# Fitting Two Helices to an Outer Membrane Protein

A phenylalanine on one of the target's strands lies in the middle of this binding site, where both helices of the starting binder meet its ring. Around it spreads a largely hydrophobic sheet, bordered by loops. The target is an Algoriphagus protein annotated as "outer membrane insertion C-terminal signal", possibly just one domain of it, and the binder is a 77-residue minibinder.

Target sequence: MKKTLTIFFFLFGLIATAKAQVSAGVDIFSSDTFVTIGTNPDNDLFGEGRISTGGDIGIELMGGYNLIKKQDVNFYLGLGLGVNDDRRGNDFYIGVPFGLLVKPFGGAPNLGLVLEAAPIIPDETDSYFRAGFGFKYTFR

Starting binder: SEREIKEFIRDGLKAALDLIAEAISEMEKQIAELEADDDDPDKDDKIAQNKIWLAFTKEKRDKAQQELDAVIAELNQ

Co-folded model of the target and the binder:
Amino acid sequence: MKKTLTIFFFLFGLIATAKAQVSAGVDIFSSDTFVTIGTNPDNDLFGEGRISTGGDIGIELMGGYNLIKKQDVNFYLGLGLGVNDDRRGNDFYIGVPFGLLVKPFGGAPNLGLVLEAAPIIPDETDSYFRAGFGFKYTFR
Amino acid sequence: SEREIKEFIRDGLKAALDLIAEAISEMEKQIAELEADDDDPDKDDKIAQNKIWLAFTKEKRDKAQQELDAVIAELNQ
Repeated sequence: MKKTLTIFFFLFGLIATAKAQVSAGVDIFSSDTFVTIGTNPDNDLFGEGRISTGGDIGIELMGGYNLIKKQDVNFYLGLGLGVNDDRRGNDFYIGVPFGLLVKPFGGAPNLGLVLEAAPIIPDETDSYFRAGFGFKYTFR
Repeated sequence: SEREIKEFIRDGLKAALDLIAEAISEMEKQIAELEADDDDPDKDDKIAQNKIWLAFTKEKRDKAQQELDAVIAELNQ
């Protein structure tokens, strides 16, 4: 338990203080909930790792590009690759997420809201749409 | 190990709930500022819209809490 927290804080400390701006958050989608860690979502190109919070472990890596950046709103398009555990094994999928990062809080400028939708194209099952709402904090 | 991954998820959900609580606090602050602004002709519409977003955010807080409770229950087995 303490080892996991120590590793987590150590990694955040190194990233936040040395070289890269980091974000952390949660995505609450219609089909799943993910905890997330990524790079600065205000970069033209940004990355995000996502871990499913369900009983079975799911992982998604997402790369995004901000097509429109305004003062309080970014519109991005991305590509996600992931694996879900299903009852028979792993099911790989591709996602094409698009969304808005909204930063509406002048008093808390590092706090953002995310609206994201994605077609999800699994290897072994039918395609579906995933949509949700997220919260993101960017360490600057 | 699987347990260590679930502990990471638990800690991530705790952090997420703190983040959602901050978002709720900021939304409540914005509503209070709008209520005090007698000069905005659109204030009633803005307040109603912010209250819809606040209710939606509280729903997501409740969902994230359910996820945390489930992970804690799994870790206690």

Every structure and binding change here is a computational prediction, not an experimental observation. Each round makes a mutation in the parent sequence, meaning the best design so far, and compares the result with that parent.

## Round 1: M27F

Problem: What does M27F, in the binder's first helix, do to predicted binding?

Solution: The modelled interaction gets stronger. Methionine rests against the target's loop residue F105, while phenylalanine keeps that contact and also reaches target L113 on a strand. The broad ring probably fills the space between them better, enough to offset a lost hydrogen bond from binder Q30 to the backbone of target P104. M27F joins the parent sequence.

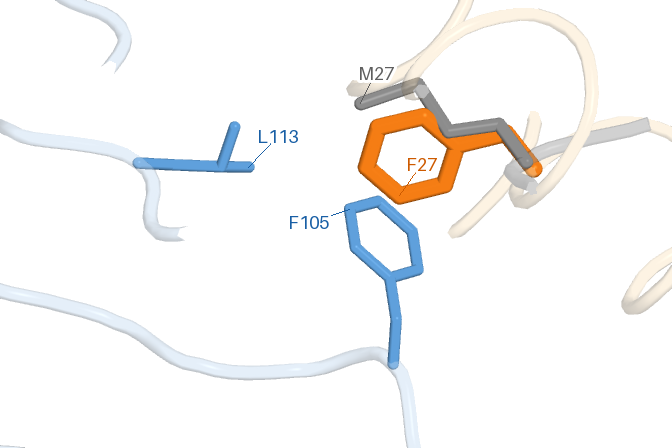
M27F beside target F105 and L113, with the old side chain in gray, the new one in orange and target residues in blue. The close-ups each come from a single predicted structure, whose polar contacts are dashed; the text counts only contacts that most of the models share.

## Round 2: A64M

Problem: How does A64M fare in the second helix?

Solution: It ranks far worse and is dropped. Alanine only grazes target I28, whereas methionine lies against target V26, I28 and T33. Elsewhere, though, binder L13 loses target V35 and binder A23 loses target F105. The longer side chain may act as a wedge, gaining local contacts while unseating the first helix.

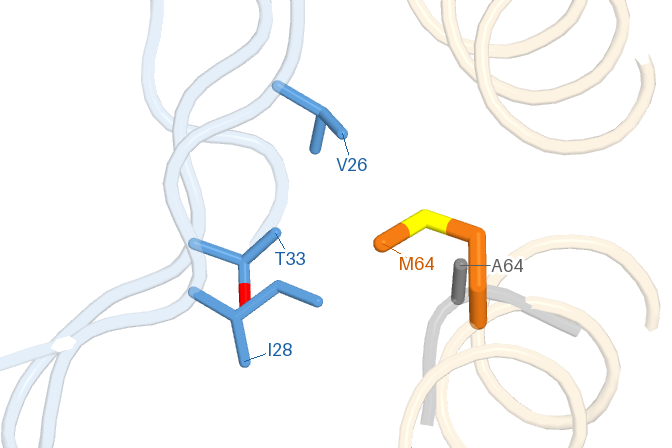
A64M with target V26, I28 and T33.

## Round 3: A23G

Problem: What happens when A23G removes a methyl group from the first helix?

Solution: Predicted affinity is much lower, so alanine stays. Its methyl sits against target F105 and F135, the site's central phenylalanine. With glycine, the model cannot place the binder reliably. Glycine likely leaves a gap between the rings, and its flexibility also tends to destabilize helices.

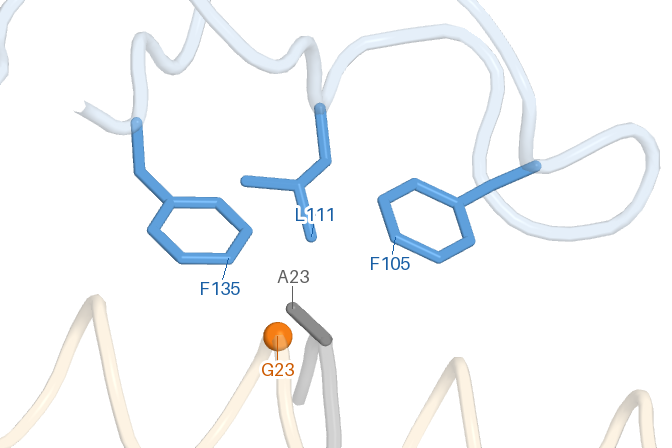
A23G among target F105, L111 and F135.

## Round 4: Q30F

Problem: Further along the first helix, what is the effect of Q30F?

Solution: Computed binding goes down, and the parent is unchanged. Glutamine leans on target F105, but the new ring finds no lasting contact with the target. Binder A23 also loses touch with F105, suggesting that the bulkier residue disturbs how this loop meets the helix.

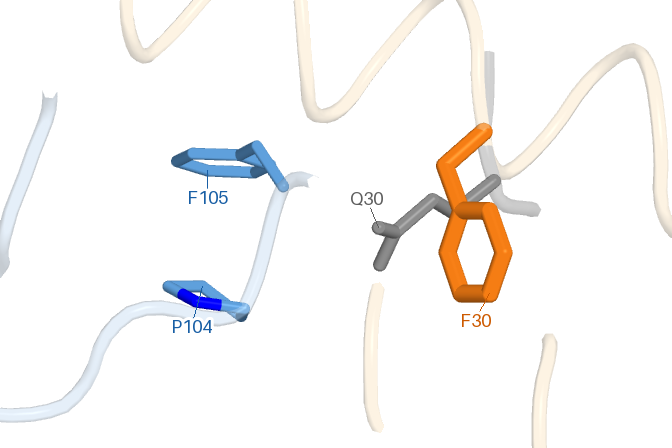
Q30F near target P104 and F105.

## Round 5: E67Y

Problem: How does the design respond to E67Y, late in the second helix?

Solution: The mutation is predicted to weaken binding sharply and is set aside. Glutamate touches target T33 and forms a hydrogen bond with target T53. Tyrosine lies against both threonines and target G54, but the hydrogen bond is gone. This polar patch seems to suit a well-placed acceptor better than a large ring.

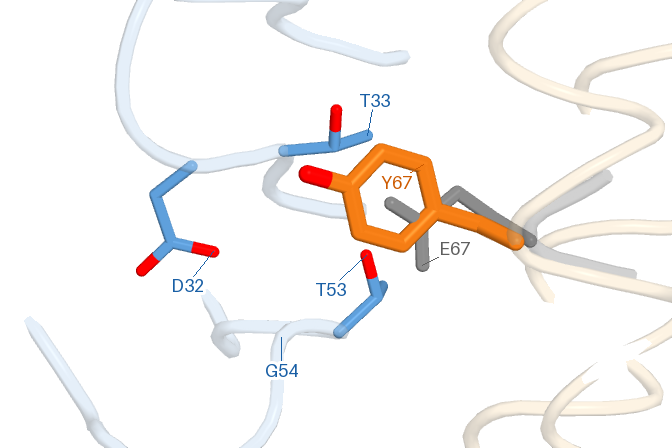
E67Y with target D32, T33, T53 and G54.

## Round 6: K60M

Problem: K60M removes a positive charge from the second helix; which way does the prediction move?

Solution: The modelled interaction gets much weaker, and lysine remains. Lysine lies against target I28, F133 and F135, a hydrophobic setting that looks suitable for methionine, yet the variant has no dependable binding position. The charged tip may matter, perhaps by interacting with the aromatic rings or staying solvated at their edge.

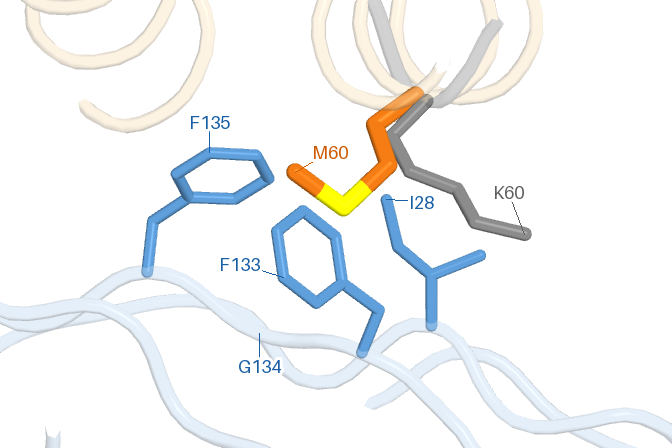
K60M, laid onto the earlier design's pose, with target I28, F133, G134 and F135.

## Round 7: F27L

Problem: Back in the first helix, how does F27L compare with its parent?

Solution: It ranks far worse, so phenylalanine is kept. Leucine still meets target F105 but no longer reaches target L113, and binder A23 loses its own contact with F105. Of the three hydrophobic residues tried here, only phenylalanine spans F105 and L113, which suggests that its size and flat shape are what count.

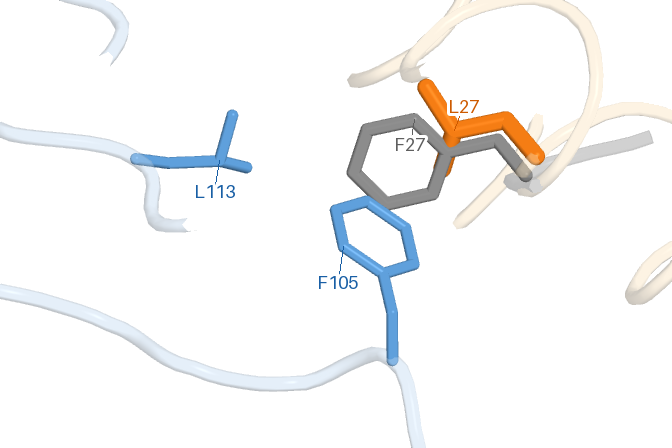
F27L beside target F105 and L113.

## Round 8: A16M

Problem: What follows from A16M, midway along the first helix?

Solution: Computed binding drops steeply, and the mutation is discarded. Alanine sits against V26 on a target strand, while the methionine variant yields no trustworthy arrangement of the complex. The helix probably passes too close to the sheet here to accommodate a long side chain.

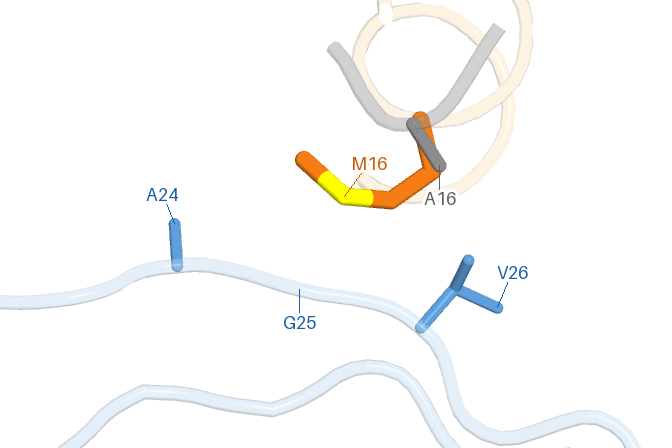
A16M facing target A24, G25 and V26.

## Round 9: I20V

Problem: What does shortening a first-helix side chain with I20V do?

Solution: Predicted affinity is lower, and isoleucine keeps its place. Both residues touch target F135, so the contacts alone do not explain the difference. Valine is one carbon smaller and may cover the ring less snugly.

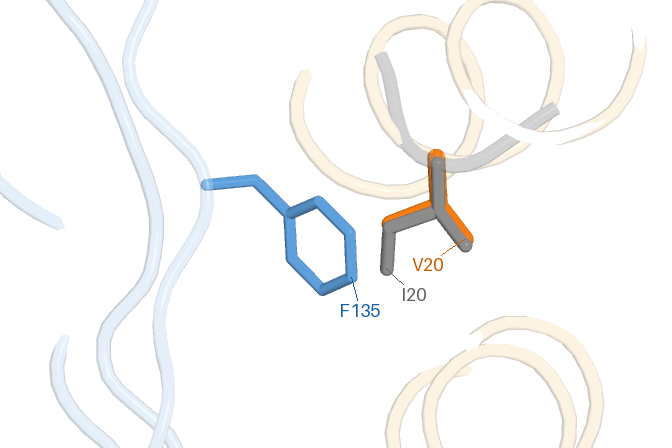
I20V next to target F135.

## Round 10: K60L

Problem: Returning to the second helix, where does K60L rank?

Solution: It ranks far worse than the parent and is not retained. In place of lysine's contacts with target I28, F133 and F135, the model gives only an uncertain docking. Flexible methionine and branched leucine both fare badly, which supports the inference that lysine's charged end contributes something a purely hydrophobic side chain cannot.

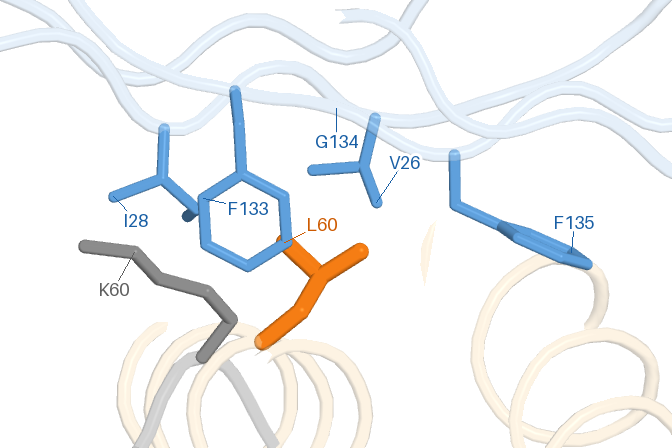
K60L with target V26, I28, F133, G134 and F135.

## Round 11: E26R

Problem: E26R reverses a charge on the first helix; what is the result?

Solution: It is predicted to weaken binding greatly, so glutamate stays. Glutamate rests on the target's loop at F105 and A108, and with arginine the binder's placement becomes unreliable. No salt bridge appears among the original contacts, so it is unclear whether charge or added length is responsible.

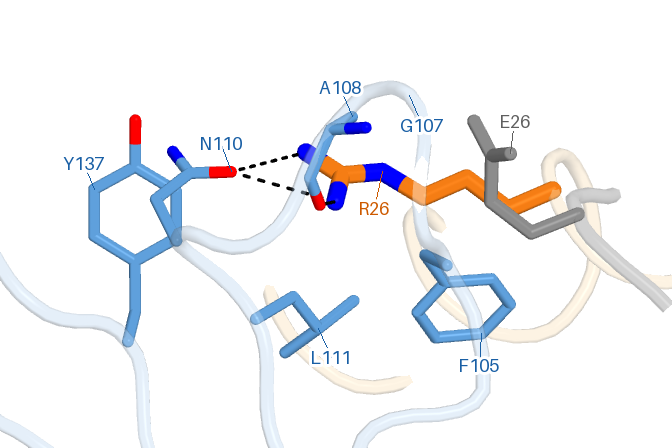
E26R near target F105, G107, A108, N110, L111 and Y137.

## Round 12: I9H

Problem: How does I9H, early in the first helix, affect the modelled complex?

Solution: The modelled interaction becomes much weaker, leaving the parent as it is. Isoleucine nestles against target I51 and T53, but with histidine the model settles on no convincing fit. A flat, polar ring is probably a poor substitute for branched hydrocarbon against I51.

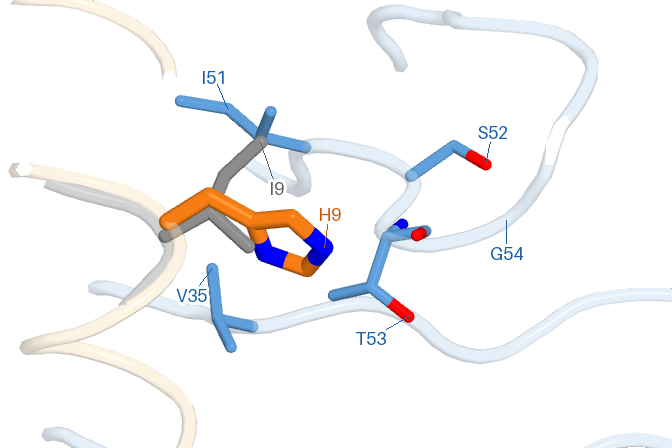
I9H, laid onto the earlier design's pose, with target V35, I51, S52, T53 and G54.

## Round 13: A16I

Problem: What does A16I do at the first helix's position 16?

Solution: Predicted affinity is far lower, and alanine is retained. Alanine fits against target V26, whereas isoleucine leaves the binding position in doubt. With both a linear and a branched replacement faring badly, the simplest inference is that there is little room beyond a methyl group.

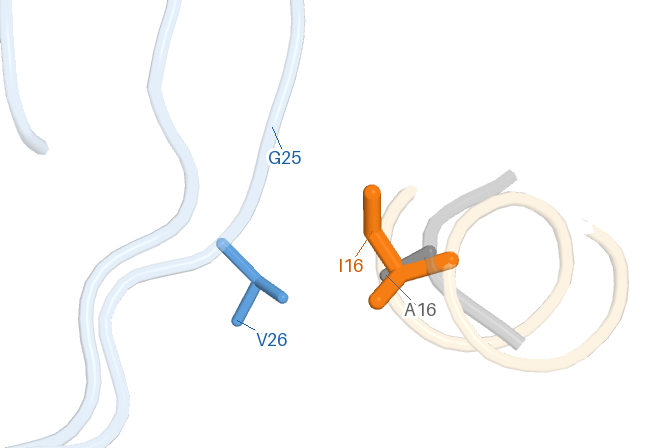
A16I facing target G25 and V26.

## Round 14: T57S

Problem: T57S takes a methyl group off the second helix; how does that play out?

Solution: Computed binding goes up. Threonine and serine both touch target F135, so no new partner accounts for the gain. Serine keeps the hydroxyl but loses the branch, which may relieve crowding against the ring. The parent sequence becomes M27F+T57S.

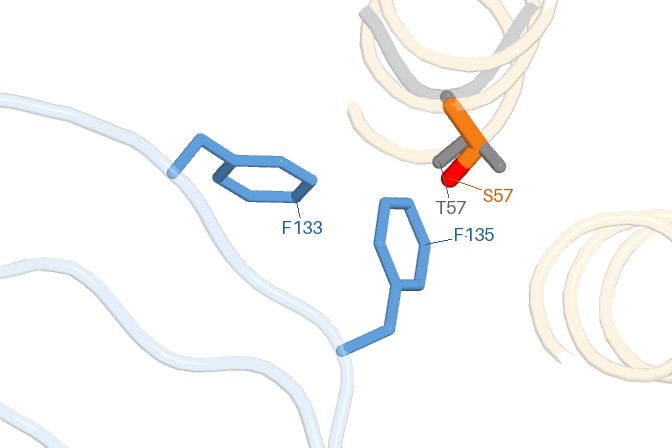
T57S beside target F133 and F135.

## Round 15: F56I

Problem: One position earlier in the second helix, what is the effect of F56I?

Solution: It is predicted to strengthen binding. Isoleucine meets target F133 just as phenylalanine does, so the contacts leave the reason open. A more compact hydrophobic group may sit more comfortably against that ring. The parent is now M27F+T57S+F56I.

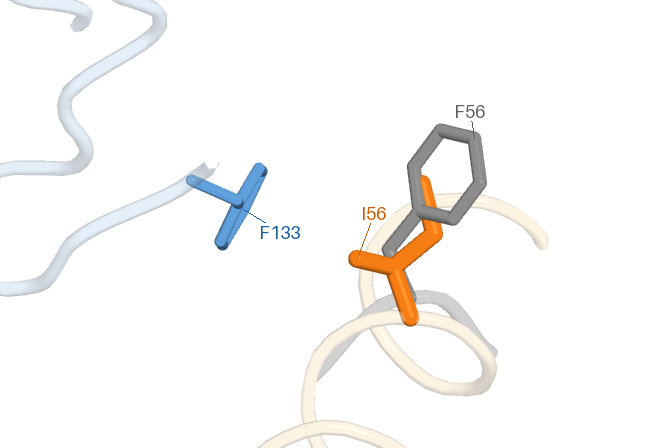
F56I next to target F133.

## Round 16: I5L

Problem: How does I5L, near the start of the first helix, compare?

Solution: Predicted affinity is about the same, and the parent keeps isoleucine. Either isomer touches I57 in a target loop. This end of the interface appears indifferent to where the side chain branches.

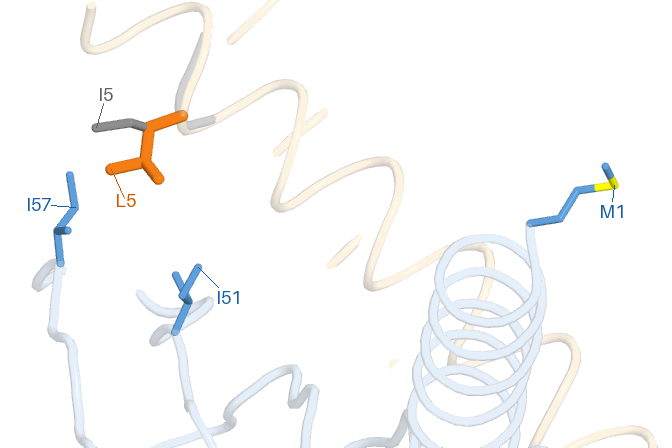
I5L with target M1, I51 and I57.

## The final design

The best design carries M27F+T57S+F56I. It ranks far better than the starting binder, and the model is confident in its interface.

Final binder: SEREIKEFIRDGLKAALDLIAEAISEFEKQIAELEADDDDPDKDDKIAQNKIWLAISKEKRDKAQQELDAVIAELNQ

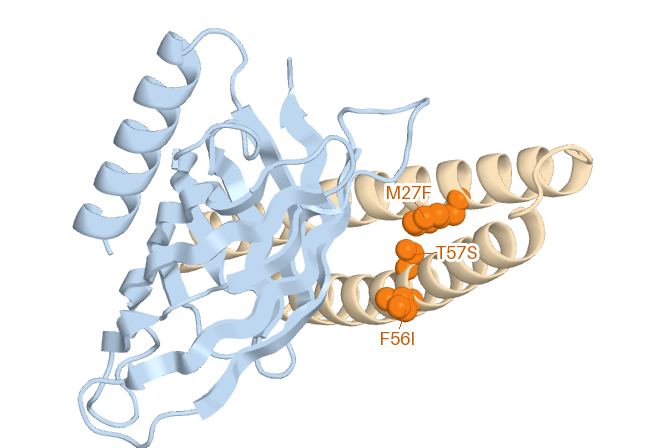
The whole final complex, with the target in pale blue, the binder in pale orange and side chains that differ from the start as orange spheres.

## What this target wants

The predictions favor closely fitted packing around target F105, F133 and F135. On the binder's first helix, that means an aromatic ring at 27 to span target F105 and L113, isoleucine over valine at 20, and alanine at 16 and 23. Binder I9 supplies hydrophobic packing against target I51, while position 5 accepts isoleucine or leucine. Binder F8, L13, L19 and W53 also line the modelled interface, but their preferences are untested.

On the second helix, the model prefers compact residues against the target's rings: isoleucine at 56 and serine at 57. It also favors keeping several polar binder residues: E26 and Q30 by the target's F105 loop, K60 across target I28, F133 and F135, and E67, which in the final model forms hydrogen bonds with target T33 and T53.

The changes the predictions discourage are extra bulk at binder positions 16 and 64, glycine at 23, leucine at 27, histidine at 9, arginine at 26, aromatic rings at 30 and 67, and hydrophobic replacements for K60. Even on this greasy surface, a side chain that touches more of the target can lower predicted affinity, so check what the rest of the interface gives up.